# Reading a minibinder's interface with a T9SS sorting domain protein

The target is a T9SS type A sorting domain-containing protein from Bacteroidales, possibly just one domain of it. The site centres on an exposed strand and its flanking loops, where an 89-residue minibinder docks.

Target sequence: MENQTTTSCFSVFPNPATNNIRIASPVRISKAHIVNTEGQIVKTMIVNDYNLEMNAKNLISGLYILQIYVSSELFIQRIIILN

Starting binder: ESLKEKIKKAIEELIKAAELPPEILEKLLKILEENGLYEQIEKNLEEAKESGVDPSLAITVKIDGINIDIKVNKDEIDITLKDKTIRIR

Initially, binder strand 1 pairs with the target through backbone hydrogen bonds from Ala58, Thr60 and Lys62 to target Val42, Thr44 and Ile46, while helices 2 and 3 add side-chain contacts. All changes are in the binder, and each mutant is built on and compared with the running best. Every structure and outcome here is computed, with nothing measured at the bench.

## 1. Strand 1, position 60

How does p.Thr60Trp compare with the starting design?

Result: It probably underperforms. Thr60 pairs with the backbone of target Thr44 and Ile46 and rests against target Met45. With tryptophan, no reliable docking emerges, so the large ring may be hard to accommodate.

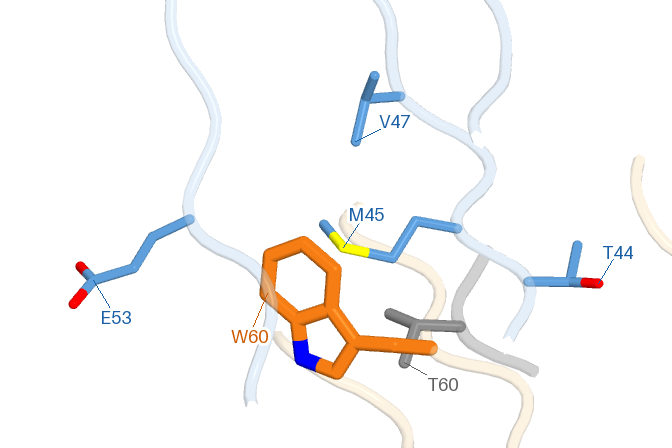
The p.Thr60Trp change near target Thr44, Met45 and Val47, with the old side chain gray, the new orange and target residues blue. Here and below, any dashes link polar atoms that lie close in one sampled model; the text goes by what most predictions agree on, which may be fewer bonds.

## 2. Helix 3, position 37

Should we worry about p.Leu37Tyr?

Result: Yes, binding is predicted to worsen. Leu37 only grazes target Thr44 and Ile46, yet tyrosine leaves the docking uncertain. Perhaps the longer, polar-tipped ring lacks room.

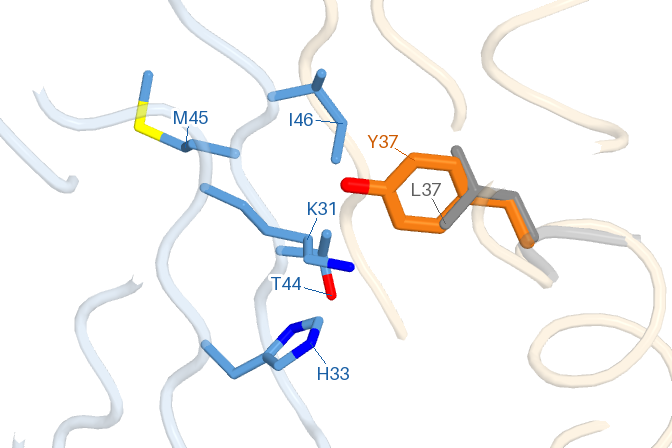
The p.Leu37Tyr change overlaid on the earlier pose, near target Thr44 and Ile46.

## 3. Positions 35 and 58

Does binding rise with p.Asn35Lys and p.Ala58His?

Result: No, predicted binding falls. Asn35 in helix 2 hydrogen-bonds to target Lys31, and Ala58 pairs with the target strand. The mutant has no dependable placement. Lysine might repel target Lys31, but either change could be responsible.

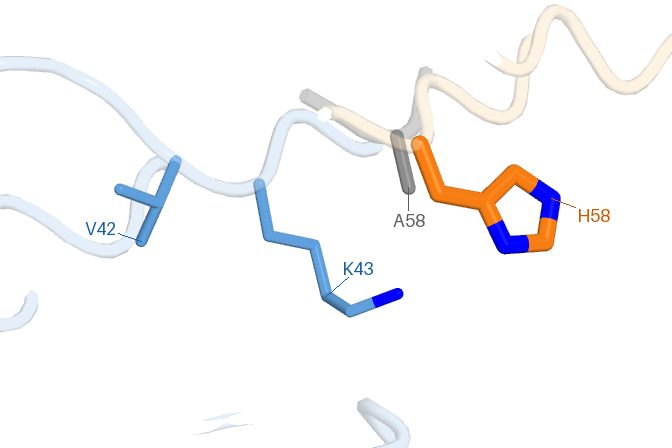
The p.Ala58His change overlaid on the earlier pose, beside target Val42 and Lys43.

## 4. Strand 1, positions 60 and 61

Do we keep or cut p.Thr60Trp with p.Val61Phe?

Result: Cut; modelled binding worsens. Thr60 and Val61 lie against target Met45 and Ile46 respectively, and two aromatics leave the arrangement unresolved. Tryptophan already fares poorly alone, so we learn little about phenylalanine.

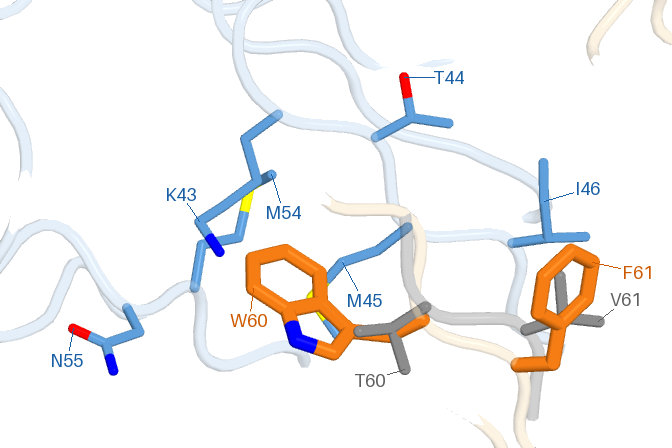
The p.Thr60Trp and p.Val61Phe changes overlaid on the earlier pose, near target Met45 and Ile46.

## 5. Strand 1, position 61

How does p.Val61Ala compare with the running best?

Result: It probably does worse. Alanine trims the side chain that meets target Ile46, and docking becomes unreliable. Valine's branched shape likely supports both that contact and the strand itself.

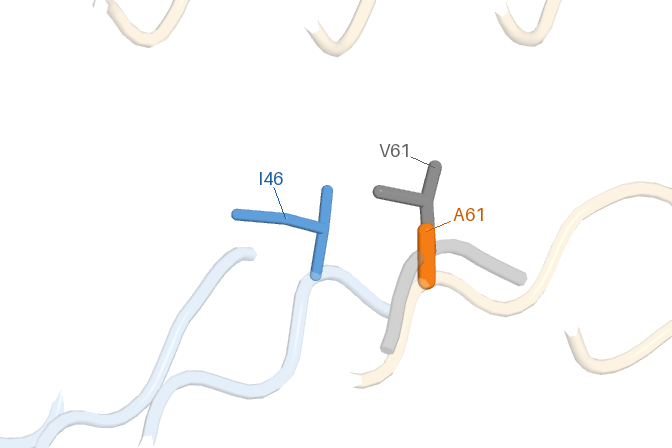
The p.Val61Ala change beside target Ile46.

## 6. Helix 2, position 35

Is p.Asn35Leu cause for concern?

Result: Yes, weaker binding is expected. Asn35 touches target Ile46 and hydrogen-bonds to target Lys31. Leucine is similar in size but cannot make that bond, which may explain why no convincing complex emerges.

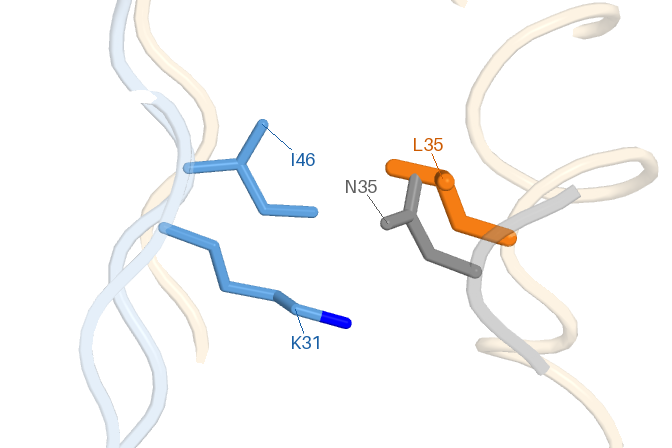
The p.Asn35Leu change near target Lys31 and Ile46.

## 7. Loop position 53

Does p.Val53Ala raise binding?

Result: Yes, predicted binding rises, and this mutant becomes the running best. Neither valine nor alanine touches the target consistently, so contacts do not explain the gain.

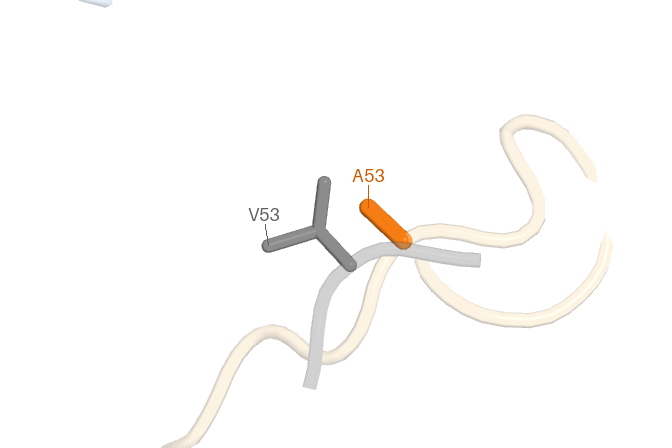
The p.Val53Ala change, with no target residue close enough to draw.

## 8. Strand 1, positions 58 and 59

What is the call on p.Ala58Leu with p.Ile59Leu?

Result: Cut; predicted binding worsens sharply. Ala58 pairs with target Val42 and Thr44, and Ile59 brushes the latter. The mutant cannot be placed with confidence. Added bulk at 58 or lost beta-branching at 59 might disturb the strand.

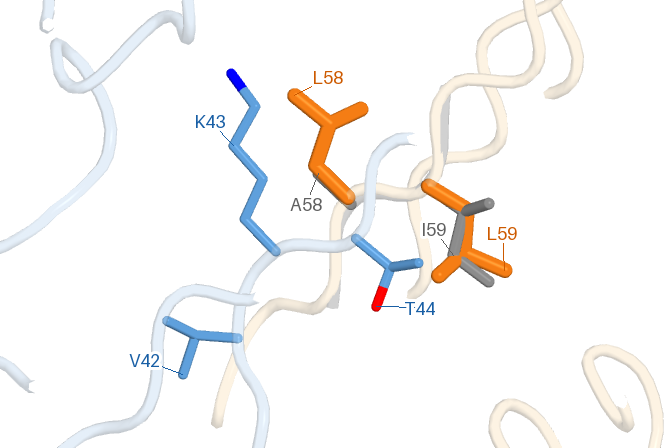
The p.Ala58Leu and p.Ile59Leu changes opposite target Val42, Lys43 and Thr44.

## 9. Strand 3, position 81

How does p.Leu81Ile measure up?

Result: It probably matches the running best, which stays. Neither isomer holds a target contact. Binder Gln40 loses its packing against target Ile41, at no apparent cost.

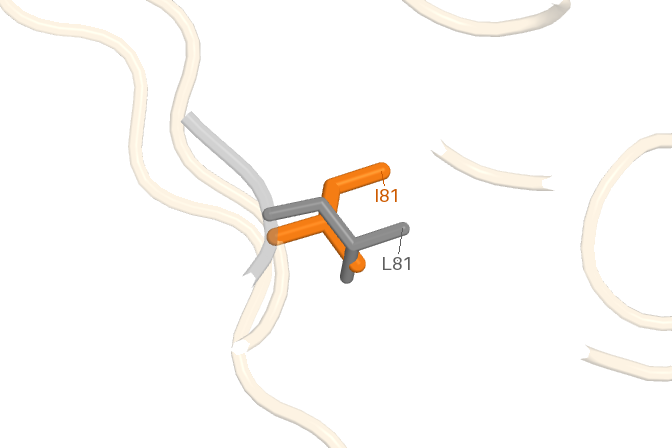
The p.Leu81Ile change, with no target residue in range.

## 10. Helix 3, position 47

Might p.Glu47Ala wreck binding?

Result: No, predicted binding is about the same, and the running best stands. Glu47 hydrogen-bonds to target Gln40, which alanine merely skims. The bond seems dispensable, perhaps because water can replace it.

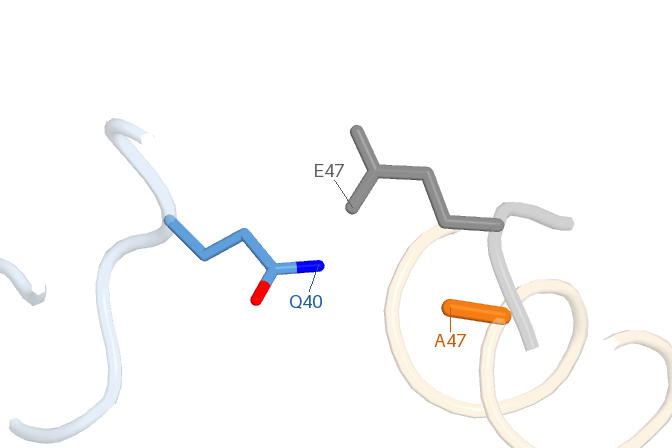
The p.Glu47Ala change near target Gln40.

## 11. Positions 40 and 57

Does binding increase with p.Gln40Glu and p.Leu57Met?

Result: No, it falls in the prediction. In helix 3, Glu40 retains glutamine's hydrogen bond to target Thr44 but loses its contact with target Ile41. In strand 1, Met57 only brushes target Ile41 and Val42, where leucine sits snugly. Looser hydrophobic packing is a plausible cause.

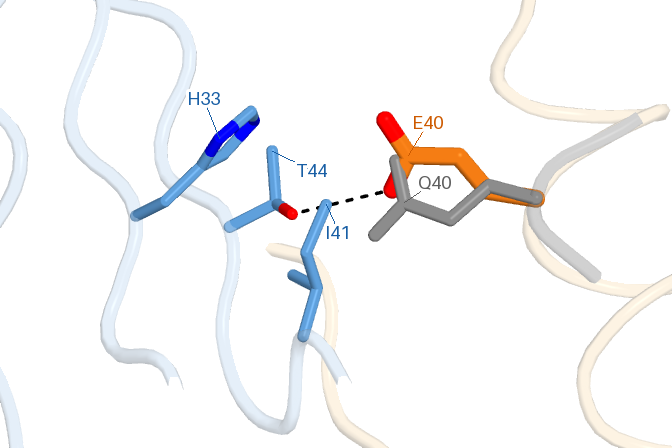
The p.Gln40Glu change near target His33, Ile41 and Thr44.

## 12. Strand 1, position 60

Keep, cut or indifferent on p.Thr60Glu?

Result: Keep; computed binding improves, giving a new running best. Glutamate preserves threonine's backbone bonds and its contact with target Met45. No new contact explains the gain, though a negative charge near target Lys43 plausibly helps.

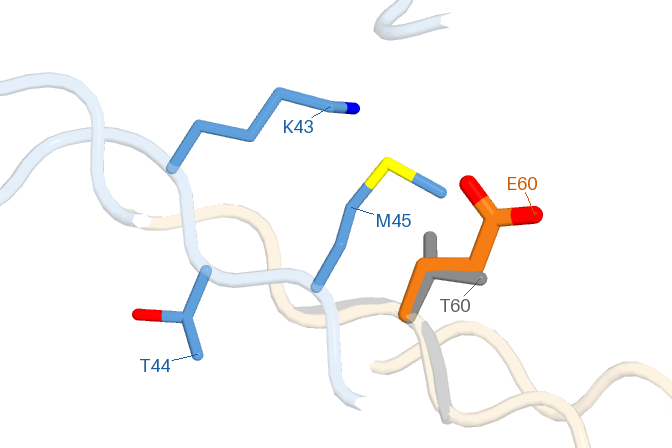
The p.Thr60Glu change beside target Lys43, Thr44 and Met45.

## 13. Loop position 55

How does p.Pro55His fare against the running best?

Result: It is probably level, and is not carried forward. Proline just reaches target Gln40, while histidine makes no lasting contact. That faint touch seems to matter little.

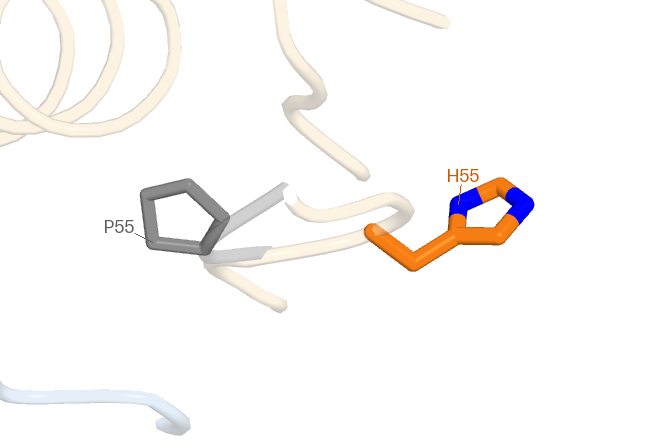
The p.Pro55His change, with the old binder overlaid on the new pose and no target residue in range.

## 14. Positions 55 and 61

Should p.Pro55Arg with p.Val61Ser worry us?

Result: Yes, binding is predicted to weaken. Arg55 leans on target Gln40, Ser61 trades valine's packing on target Ile46 for a hydrogen bond to its backbone, and Glu60 gains a salt bridge to target Lys43. However, Lys62 loses its backbone bond to target Ile46 and its contact with target Val47. Recalling Ala61, we may suspect serine of loosening the pairing, though it is not tested alone.

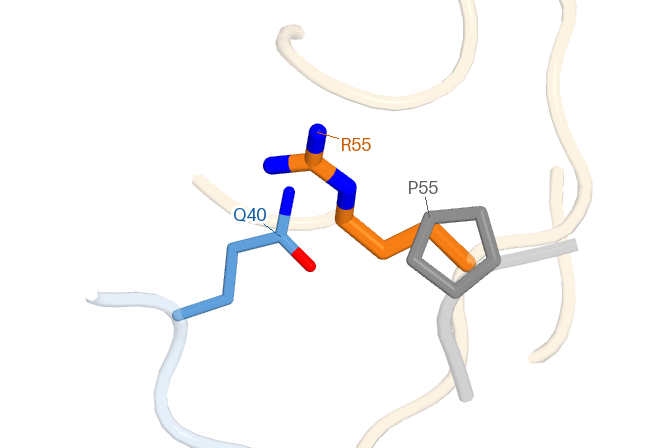
The p.Pro55Arg change beside target Gln40.

## 15. Positions 40 and 58

Does binding rise after p.Gln40Glu and p.Ala58Asp?

Result: Yes, modelled binding rises, and both changes enter the running best. Asp58 keeps alanine's backbone bonds and adds a salt bridge to target Lys43. Glu40 retains glutamine's contacts and also packs against target Thr44. Elsewhere, Leu37 settles against target Ile46, and Ile63 replaces Lys62 against target Val47. Charge pairing is an appealing explanation, but neither change is isolated.

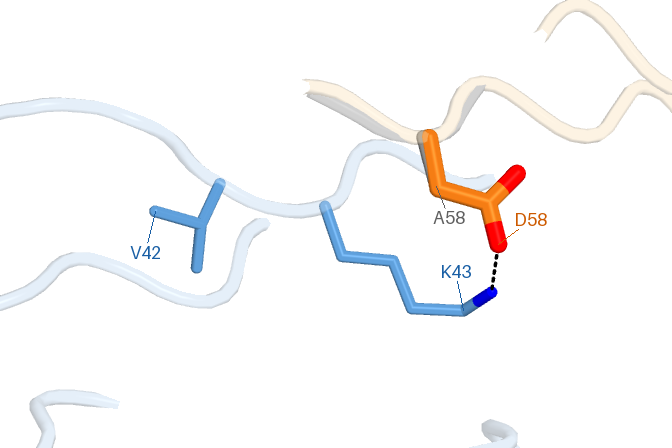
The p.Ala58Asp change beside target Val42 and Lys43.

## 16. Positions 40 and 60

Do we keep or cut p.Glu40Ser with p.Glu60Tyr?

Result: Cut; predicted binding drops steeply. Short Ser40 loses hold of target Ile41 and Thr44. Tyr60 preserves the strand pairing and takes up contact with target Val47 as Ile63 loses it, but gives up glutamate's salt bridge to target Lys43. New links from Asn35 to target Lys31 and from Lys62 to target Asp49 apparently cannot compensate.

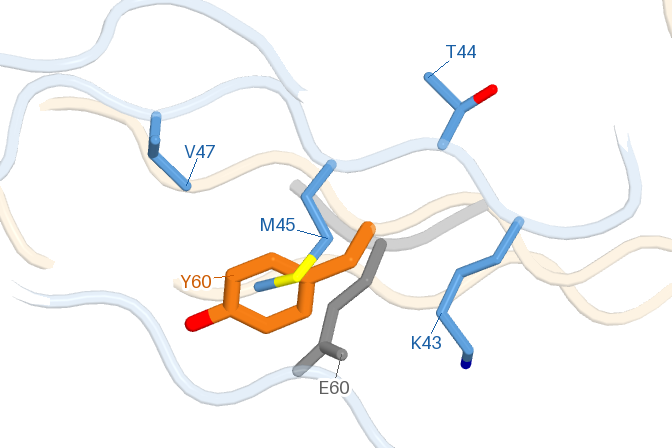
The p.Glu60Tyr change near target Lys43, Met45 and Val47.

## 17. Loop position 54

How does p.Asp54Asn compare?

Result: It probably ties with the running best, which remains. Neither residue engages the target steadily. Glu40 gains a hydrogen bond to target His33 without evident benefit.

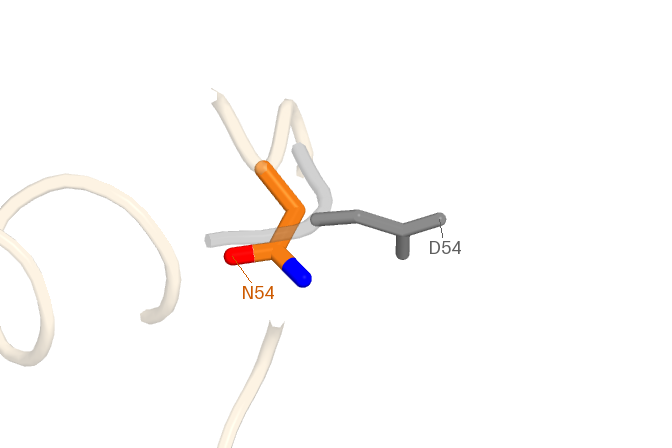
The p.Asp54Asn change, with no target residue close enough to show.

## 18. Positions 45 and 54

Could p.Leu45Lys with p.Asp54Asn harm binding?

Result: No, predicted binding seems unaffected, and the running best holds. Neither position 45, in helix 3, nor 54 has a stable target contact before or after. Added hydrogen bonds from Glu40 to target His33 and from Glu47 to target Gln40 bring no clear gain.

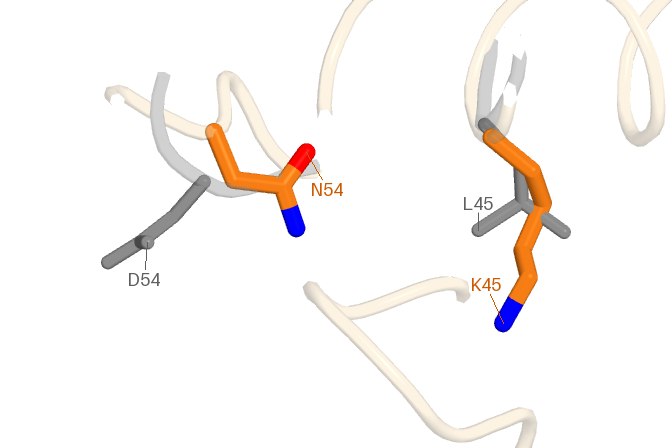
The p.Asp54Asn and p.Leu45Lys changes, with no target residue in range.

## 19. Loop positions 55 and 64

Does binding climb with p.Pro55His and p.Asp64Asn?

Result: No, it is predicted to fall. Unlike proline, His55 now packs against and hydrogen-bonds to target Gln40, while position 64 stays out of steady contact. Meanwhile, Glu40 stops packing against target Thr44, and Ile63 against target Val47. Those losses may outweigh the new bond, but we cannot assign them to either change.

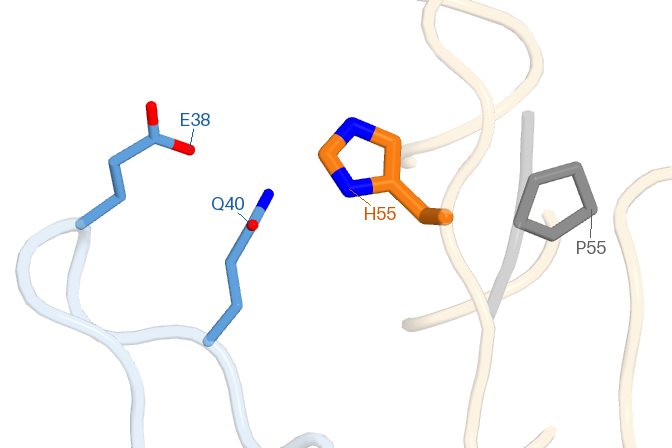
The p.Pro55His change near target Glu38 and Gln40.

## What the target wants

The overall best is mutant 15, carrying p.Gln40Glu, p.Val53Ala, p.Ala58Asp and p.Thr60Glu. Its modelled interface is confident, and its predicted binding is far better than the start's.

Final binder: ESLKEKIKKAIEELIKAAELPPEILEKLLKILEENGLYEEIEKNLEEAKESGADPSLDIEVKIDGINIDIKVNKDEIDITLKDKTIRIR

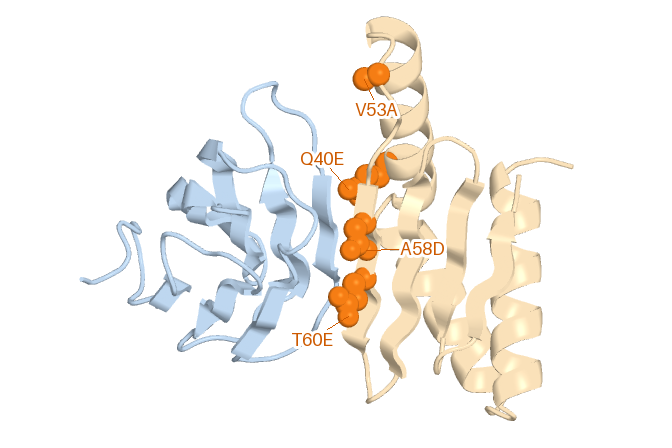
The final complex, with the target pale blue, the binder pale orange and changed side chains as orange spheres.

The predictions favor a strand whose positions 58, 60 and 62 pair with the backbone of target Val42, Thr44 and Ile46, with acidic side chains at 58 and 60 meeting target Lys43. They favor aliphatic packing around it: Leu57 on target Ile41 and Val42, Leu37 and Val61 on target Ile46, and Ile63 on target Val47. Position 40 seems to need a long polar side chain reaching target Thr44, and position 35 suits asparagine. Alanine at 53 is preferred for unexplained reasons.

They disfavor aromatics at 37 and 60, leucine at 35 and a shrunken side chain at 61. Bulk at 58 is also suspect, though tried only alongside other changes. Extra hydrogen bonds to target Gln40 or His33 bring no predicted reward.